# Shaping a nanobody against a bacterial nucleotidyltransferase domain-containing protein

A glutamine sits in a loop just past the end of a helix, where two side chains of the starting nanobody meet it with hydrogen bonds. It belongs to the target, a bacterial nucleotidyltransferase domain-containing protein. Every structure and binding verdict here comes from computation, not experiment.

Target sequence: MTTTAQQLEATLRALQPLLARQFHVRRLGYFGSFATGQARPDSDVDVLVELAQPLGWEFFELEEMLENALQRRVDLVSIDALKAQLRTKILAETRYVE

Starting nanobody (VHH, 121 residues): QVQLVESGGGMVQPGGSLRLSCAASGFTVRVVGSHWVRRAPGKGPEWVSTIFELIGVTSYADSVEGRFTISRDNAKNTLYLQMNSLKPEDTALYYCAKTTRDKDGRFEDYWGQGTQVTVSS

Structure prediction before any mutation:
């Protein structure tokens, strides 16, 4: 099954209430090749989350749940973990779902 | 042997309703997603809807949201698509698909043969 940016956005939007409730996700978006239109059929999905509070081990559970939902590898990044030199670039290209 | 068998297609007038079914059997690996995908005449495949099996969340393409409802009956191992307020542009061959993830983390898709939906006056 081919994942499109439209399907990715619909999927993340549908997940958003669960992510807020279970994982304290305040904002959710994607960046990288799917956001720039350069995704290949086997591309990983770069997902950015803003967390209302830290997750600990639940961060890996969140990543696995996203992988199962998106049916491909996910690189999950918290906005608080972004290195200063990458922050501006990543935030500028991130497409948020709301 | 994995089998996905769609049924419930047919001809209906605009504004009408249909319910598609997909009977599943033979899966020995965890199913993580169940999907409806359609192919209109002369077009490529278009994703319609998904249930994320492990968490029960559903998602829809913008073109069908509010009109179509995906659901399942786990006791019968059957996936459904309730289609309301049908439009001529919903005319397509509708496929059931399921995605598995094995213990190595690999994803694999399985497809049915499709059931035809025709919306016309």
């Amino acid at each position: 099954m081919t994942t499109t940016a439209q399907q990715l956005e619909a999927t993340l939007r549908a997940l958003q209430p669960l992510l807020a409730r279970q994982f304290h996700v305040r904002r959710l978006g994607y960046f990288g090749s799917f956001a720039t239109g350069q995704a290949r059929p086997d591309s990983d999905v770069d997902v950015l989350v803003e967390l209302a509070q830290p997750l600990g081990w639940e961060f890996f559970e969140l990543e696995e749940m996203l992988e199962n939902a998106l049916q491909r590898r996910v690189d999950l990044v918290s906005i608080d973990a972004l290195k200063a030199q990458l922050r501006t670039k990543i935030l500028a290209e991130t497409r948020y779902v709301e | 042997q994995v089998q996905l068998v769609e049924s419930g297609g047919g001809m209906v007038q605009p504004g009408g309703s249909l319910r598609l079914s997909c009977a599943a059997s033979g899966f020995t690996v965890r199913v993580v997603g169940s999907h409806w995908v359609r192919r209109a005449p002369g077009k490529g495949p278009e994703w319609v809807s998904t249930i994320f099996e492990l968490i029960g969340v559903t998602s829809y393409a913008d073109s069908v949201e509010g009109r179509f409802t995906i659901s399942r009956d786990n006791a019968k191992n059957t996936l459904y698509l309730q289609m309301n307020s049908l439009k001529p542009e919903d005319t397509a061959l509708y496929y059931c698909a399921k995605t598995t993830r094995d213990k190595d983390g690999r994803f694999e898709d399985y497809w049915g043969q499709g059931t035809q939906v025709t919306v016309s006056s």

Numbering is sequential along each chain and follows no antibody scheme. Each candidate makes its changes to the incumbent, the best nanobody so far, and CDR1, CDR2 and CDR3 are the nanobody's binding loops.

## 1. I55D and F107E

Q: Is the I55D and F107E candidate predicted to strengthen or weaken binding?

A: It is predicted to weaken it greatly. In the starting nanobody, Ile55 in CDR2 rests against target Leu18 and Met65, while Phe107 in CDR3 covers target Glu67, Asn68, Gln71 and Arg72. The candidate finds no reliable placement. Burying carboxylates beside hydrophobic or acidic residues is probably costly, though the two effects cannot be separated.

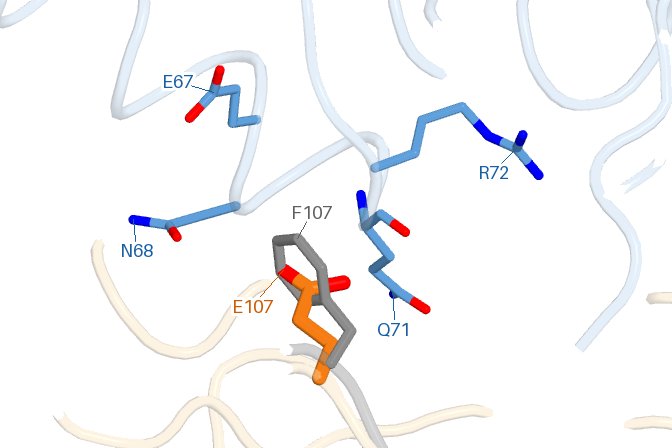
F107E laid onto the earlier pose, with the old side chain gray, the new one orange, and target Glu67, Asn68, Gln71 and Arg72 blue. Throughout, dashed lines are the polar contacts of just the one model drawn; only those that persist from model to model count as bonds in the text.

## 2. T99Q

Q: Does T99Q cost anything in predicted binding?

A: Yes, a great deal. Thr99 in CDR3 touches target Gln71 and hydrogen-bonds to it, and with glutamine in its place no convincing complex emerges. Glutamine can also form hydrogen bonds, so its extra length may be the trouble.

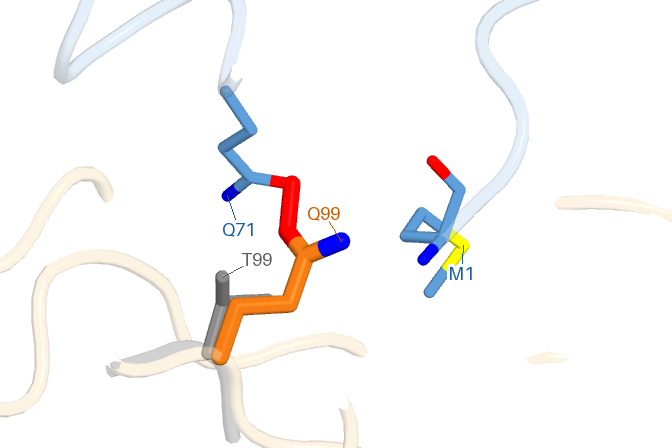
T99Q beside target Met1 and Gln71.

## 3. V32Y and R101Y

Q: Is complex formation predicted to be favoured or disfavoured by V32Y with R101Y?

A: Strongly disfavoured. Val32 in CDR1 leans on target Asn68, while Arg101 in CDR3 hydrogen-bonds to that residue and forms a salt bridge with target Glu67. With two tyrosines, the binding position is uncertain. Lost charge, added bulk or both could be responsible.

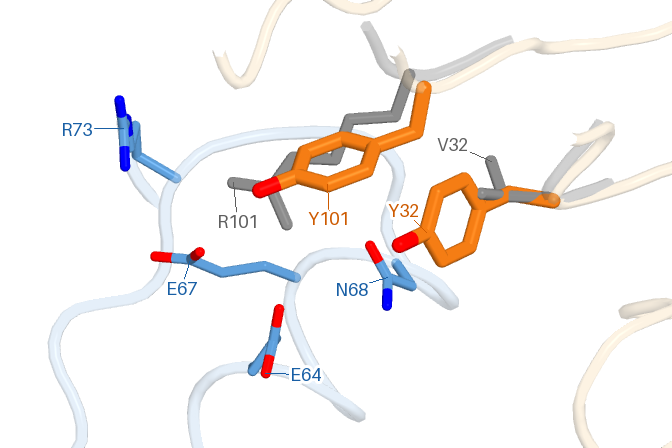
R101Y and V32Y laid onto the earlier pose, near target Glu64, Glu67, Asn68 and Arg73.

## 4. R101Y

Q: How does R101Y alone stack up against the incumbent on predicted binding?

A: Far behind it. Again there is no dependable pose, so this change is damaging even without V32Y. Tyrosine cannot reproduce arginine's salt bridge to target Glu67, which suggests that the positive charge matters.

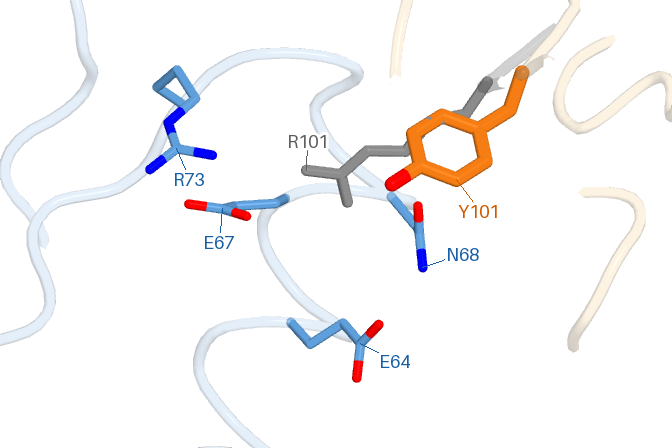
R101Y near target Glu64, Glu67, Asn68 and Arg73.

## 5. S59E and F107H

Q: Are S59E and F107H together expected to strengthen or weaken binding?

A: They are expected to weaken it. In the incumbent, Ser59 in CDR2 only grazes target Ala10, Thr11 and Ala14. The candidate docks differently, with its Glu59 against target Pro54 and hydrogen-bonded to the backbone of target Gly56. Its His107 leaves the phenylalanine's patch for target Phe60 and Glu63, hydrogen-bonding to the latter. These contacts apparently fail to make up for the original arrangement, and the starting design stays.

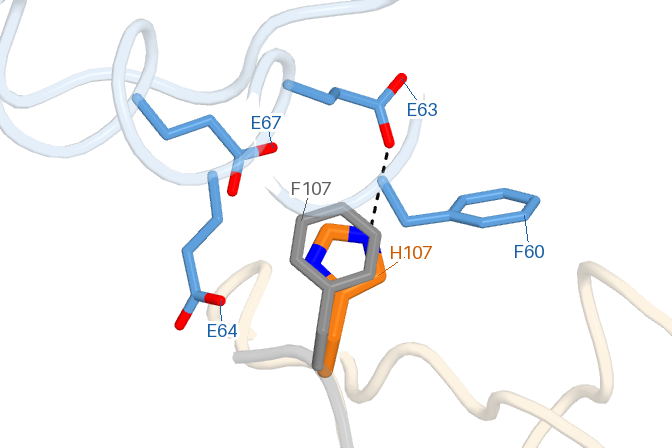
F107H with the old binder laid onto the new pose, near target Phe60, Glu63, Glu64 and Glu67.

## 6. I55Y and T58S

Q: Does I55Y with T58S cost anything in modelled binding?

A: No, it gains predicted binding, and both CDR2 changes carry forward. Tyr55 lies against target Leu18 and Met65 as isoleucine does, and Ser58, like threonine, only brushes target Ala14. Nanobody Leu54 loses its contact with target Asn68. The ring may cover the hydrophobic patch better, but the contacts do not explain the gain or assign it to either change.

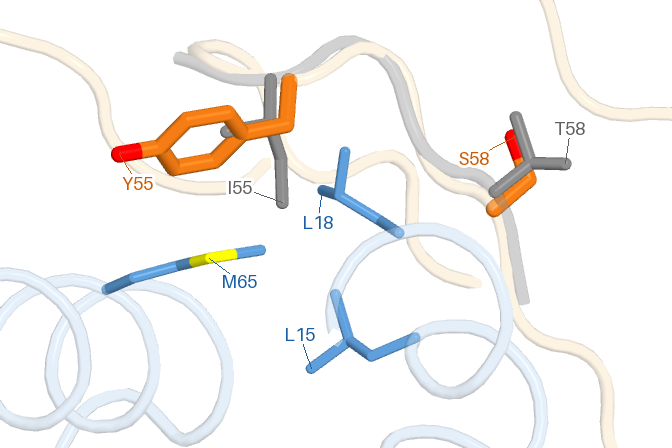
I55Y and T58S with target Leu15, Leu18 and Met65.

## 7. A97M

Q: Does the model favour or disfavour complex formation with A97M?

A: Neither; predicted formation is essentially unaffected. Ala97 in CDR3 scarcely reaches target Met1, and the longer methionine finds no lasting target contact. Nanobody Asp109 also stops packing against target Met1, with little consequence. The incumbent keeps alanine.

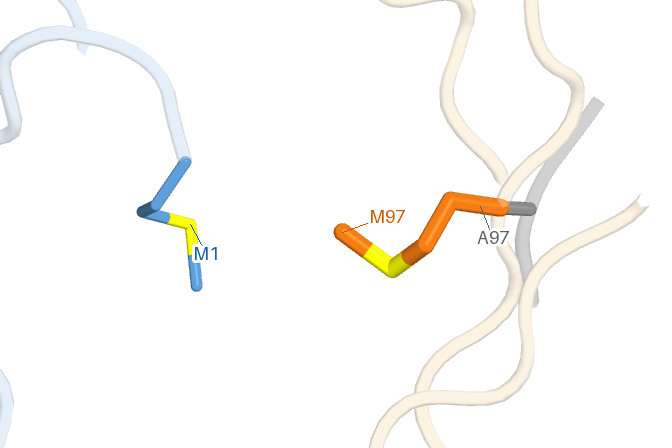
A97M near target Met1.

## 8. R30Y and F107H

Q: How does the R30Y and F107H candidate compare with the incumbent on predicted binding?

A: It falls far behind, and cannot be placed on the target with confidence. Arg30 in CDR1 only skims target Asn68, so losing the broad packing of nanobody Phe107 is the likelier cause. F107H also appears in candidate 5, but neither candidate isolates it.

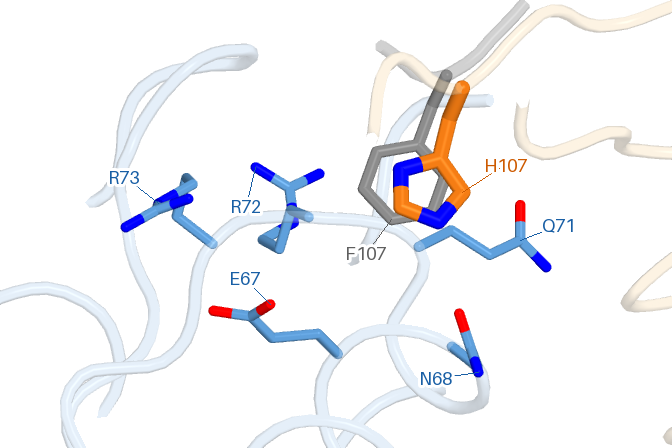
F107H among target Glu67, Asn68, Gln71, Arg72 and Arg73.

## 9. F107Y

Q: Is F107Y predicted to strengthen or weaken binding?

A: It is predicted to weaken it sharply. Tyrosine still rests on target Gln71 and Arg72, but trades its other packing for hydrogen bonds to target Asn68 and the backbone of target Glu67. Nanobody Arg101 moves its salt bridge from target Glu67 to Glu64, and nanobody Val32 leaves target Asn68. A single hydroxyl seems to disturb more than its new bonds repay.

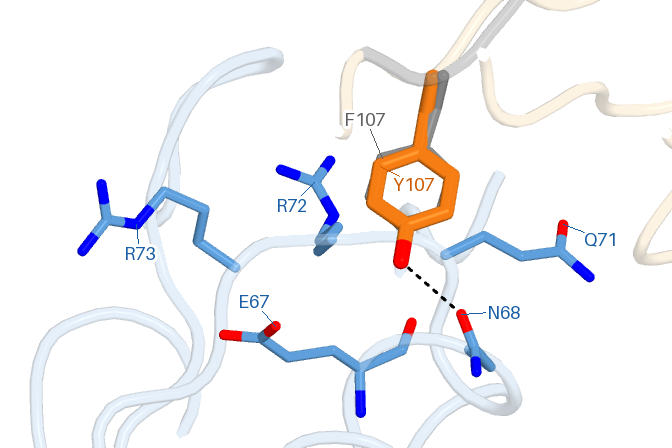
F107Y among target Glu67, Asn68, Gln71, Arg72 and Arg73.

## 10. F52H

Q: Does F52H carry a cost in computed binding?

A: No, predicted binding improves, and His52 joins the incumbent. Before the change, Phe52 in CDR2 sits against target Ala69. Histidine keeps that contact, hydrogen-bonds to the same residue's backbone and reaches target Thr11, while nanobody Leu54 regains target Asn68. A smaller, polar ring probably suits this spot because it can both pack and satisfy a backbone group.

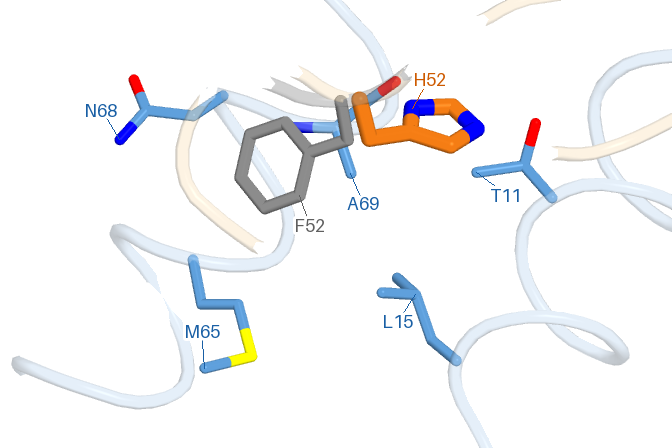
F52H with target Thr11, Leu15, Met65, Asn68 and Ala69.

## 11. R101D

Q: Is the modelled complex favoured or disfavoured by R101D?

A: Heavily disfavoured. The salt bridge to target Glu67 and the hydrogen bond to target Asn68 disappear, leaving aspartate in faint contact with the latter. Nanobody His52 also loses its packing on target Ala69. A short acid is probably repelled by the target's Glu64 and Glu67.

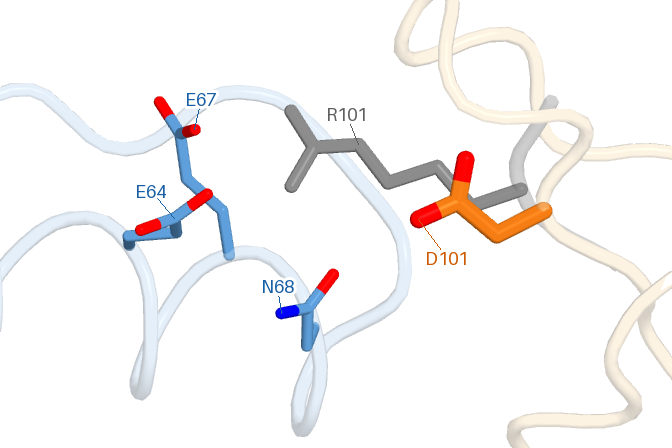
R101D near target Glu64, Glu67 and Asn68.

## 12. Y55F and D109Y

Q: Where does Y55F with D109Y stand against the incumbent on predicted binding?

A: Far behind it. In this incumbent, Tyr55 also touches and hydrogen-bonds to target Asn68. Phenylalanine loses that bond while extending its packing to target Leu15 and Ala69. In CDR3, Tyr109 stays against target Met1 but lacks aspartate's bond to its backbone, and nanobody His52 no longer packs against target Ala69. Wider hydrophobic contact does not appear to offset these losses, though neither change can be singled out.

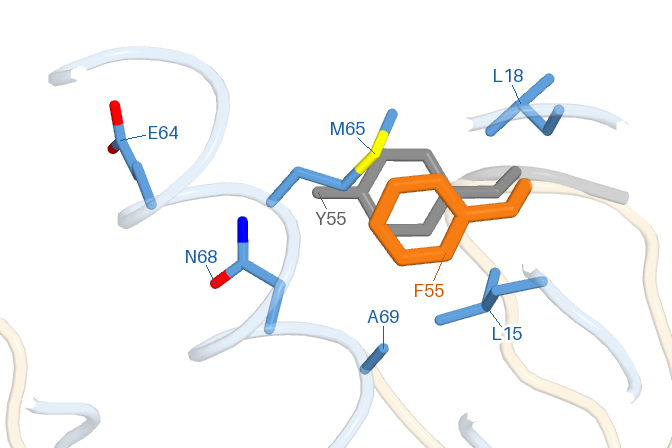
Y55F with target Leu15, Leu18, Met65, Asn68 and Ala69.

## 13. H35N and Y55V

Q: Are H35N and Y55V together predicted to strengthen or weaken binding?

A: They are predicted to strengthen it, and both are kept. Asn35 in CDR1 preserves histidine's contact with target Met1 and hydrogen bond to target Gln71. Nanobody Val55 holds target Leu18 and Met65 but releases Asn68. Elsewhere, nanobody Arg101 adds packing against target Glu67, while nanobody Ser59 and Phe107 lose theirs on target Ala10 and Asn68, respectively. Smaller side chains may let the loops settle better, but the credit belongs to the pair.

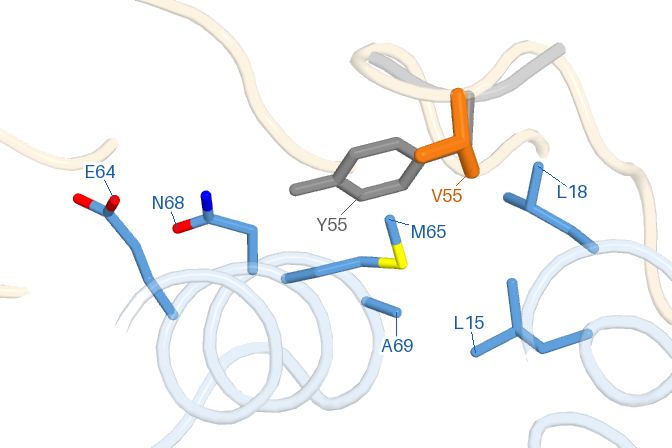
Y55V with target Leu15, Leu18, Met65, Asn68 and Ala69.

## 14. T99N

Q: Does T99N cost anything in predicted binding?

A: No real cost; modelled binding holds, and the incumbent retains Thr99. Asparagine still lies against target Gln71 but loses the hydrogen bond. Together with T99Q, tested on an earlier design, this suggests that compact size matters more here than the bond.

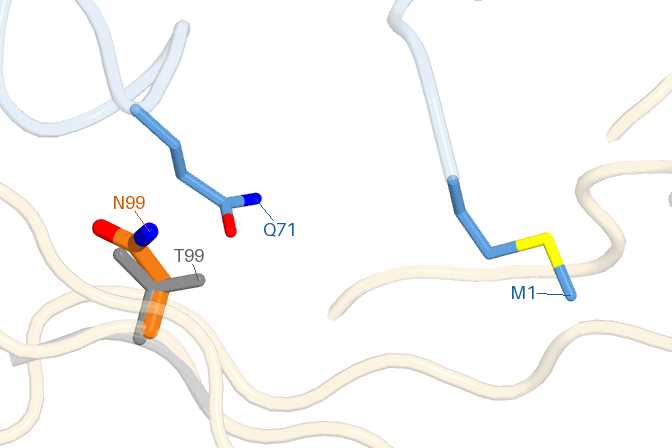
T99N beside target Met1 and Gln71.

## 15. R101F and F107M

Q: Is complex formation expected to be favoured or disfavoured by R101F with F107M?

A: Strongly disfavoured. Nanobody Phe101 touches target Asn68 without arginine's salt bridge or hydrogen bond. Nanobody Met107 keeps target Gln71 but loses Glu67 and Arg72, and nanobody Val32 comes away from target Asn68. Both CDR3 positions thus let go of target Glu67, a plausible reason for the drop.

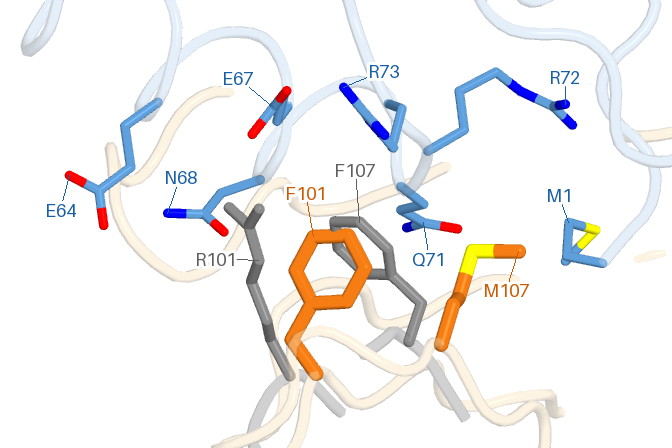
R101F and F107M with target Glu67, Asn68, Gln71, Arg72 and Arg73.

## 16. D109V

Q: How does D109V stack up against the incumbent on computed binding?

A: Roughly level, so Asp109 stays in the nanobody. Valine maintains the packing against target Met1 while giving up the hydrogen bond to its backbone. That bond seems dispensable, at least with a compact replacement.

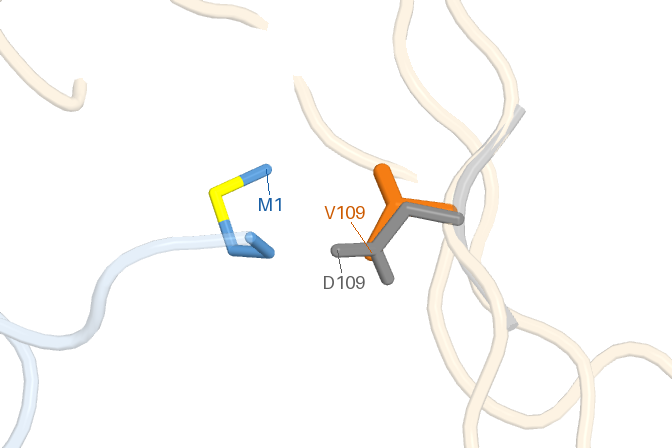
D109V beside target Met1.

## 17. S58V and F107N

Q: Is the S58V and F107N candidate predicted to strengthen or weaken binding?

A: It is predicted to weaken it greatly. Nanobody Val58, like serine, hardly meets target Ala14. Nanobody Asn107 exchanges the ring's packing for a hydrogen bond to the backbone of target Gln71. Losses spread across the nanobody: Asn35 loses its bond to target Gln71, and Val32 and His52 stop packing against target Asn68 and Ala69. The missing ring is the likelier cause, although it is not tested alone.

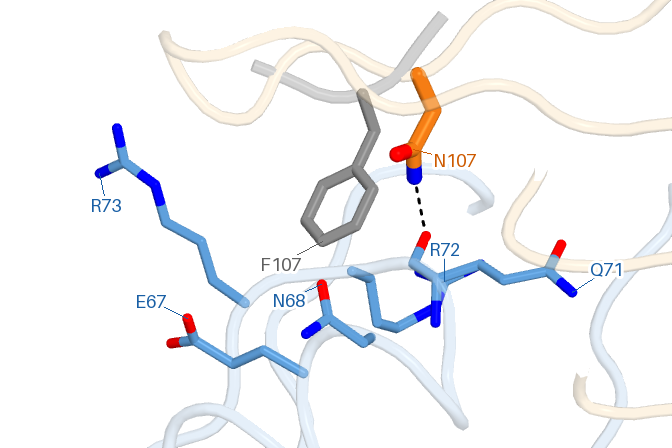
F107N among target Glu67, Asn68, Gln71, Arg72 and Arg73.

## 18. T50D

Q: Does T50D cost anything in modelled binding?

A: Yes, the predicted loss is large. Thr50 in CDR2 makes only glancing contact with target Gln7 and Gln71. Aspartate hydrogen-bonds to both, and nanobody Ser59 regains target Ala10, so the contacts do not explain the result. One possibility is that shielding the charge from water costs more than the bonds return.

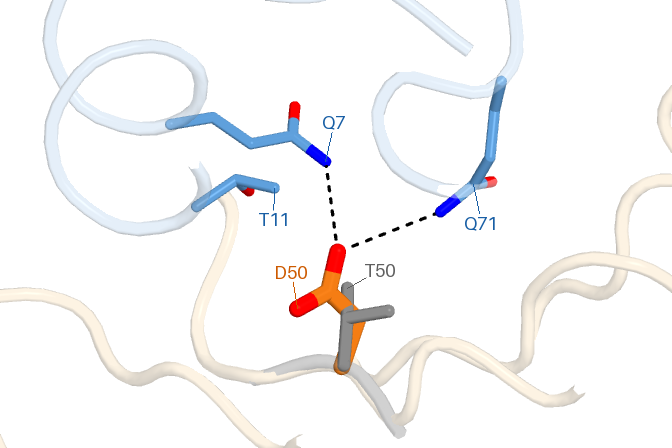
T50D with target Gln7, Thr11 and Gln71.

## 19. R101V

Q: Is complex formation predicted to be favoured or disfavoured by R101V?

A: Disfavoured. Valine only grazes target Asn68, losing arginine's hydrogen bond there and its salt bridge and packing with target Glu67. Nanobody Phe107 recovers contact with target Asn68. The drop is milder than with tyrosine or aspartate in earlier designs, perhaps because valine adds neither a bulky ring nor a negative charge.

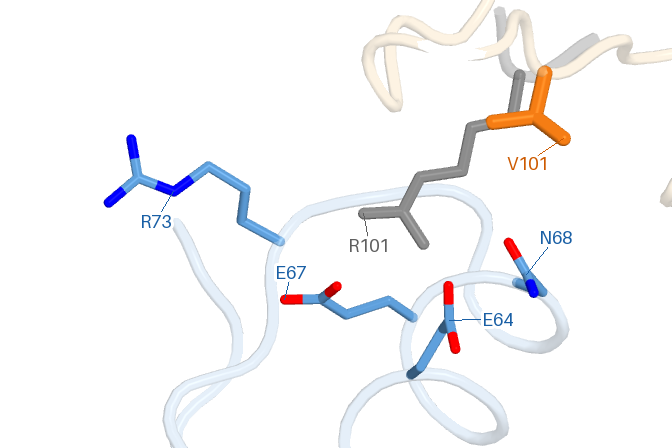
R101V near target Glu64, Glu67, Asn68 and Arg73.

## The resulting design

The best design is candidate 13, which differs from the start by H35N, F52H, I55V and T58S. It is predicted to bind far better than the starting nanobody, and its interface is modelled with confidence.

Final sequence: QVQLVESGGGMVQPGGSLRLSCAASGFTVRVVGSNWVRRAPGKGPEWVSTIHELVGVSSYADSVEGRFTISRDNAKNTLYLQMNSLKPEDTALYYCAKTTRDKDGRFEDYWGQGTQVTVSS

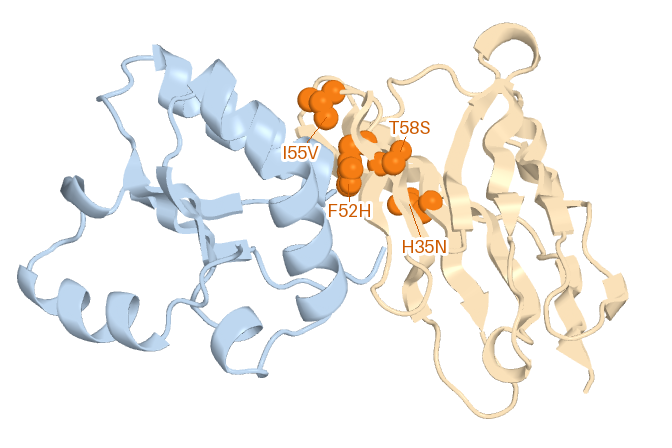
The whole final complex, with the target pale blue, the binder pale orange and the side chains that differ from the start as orange spheres.

## What this target wants from a binder

The predictions favour two anchors in CDR3. Arg101 supplies a long, positive side chain for target Glu67 and Asn68, despite the like charge of nearby target Arg73. Phe107 lays a nonpolar ring across target Glu67, Gln71 and Arg72. Every candidate that replaces either falls behind, even the conservative F107Y.

In CDR2, they favour a small polar ring at position 52 to bond with the backbone of target Ala69. Hydrophobic Val55 and Val57 cover target Leu18, Met65, Ala14 and Leu15, though tyrosine at 55 also features in an improved candidate. Around target Gln71, compact polar residues suit nanobody positions 35 and 99, while position 109 accepts aspartate or valine against target Met1. The framework adds support that no candidate tests: Trp47 on target Gln7 and Ala10, Trp111 on target Met1, and a salt bridge from Asp62 to target Arg13.

The predictions argue against aspartate at nanobody positions 50 and 101, glutamine at 99, and acids at 55 and 107 together. They reward a new hydrogen bond when the packing survives, as with His52, but not when it displaces an anchor or appears to bury a charge.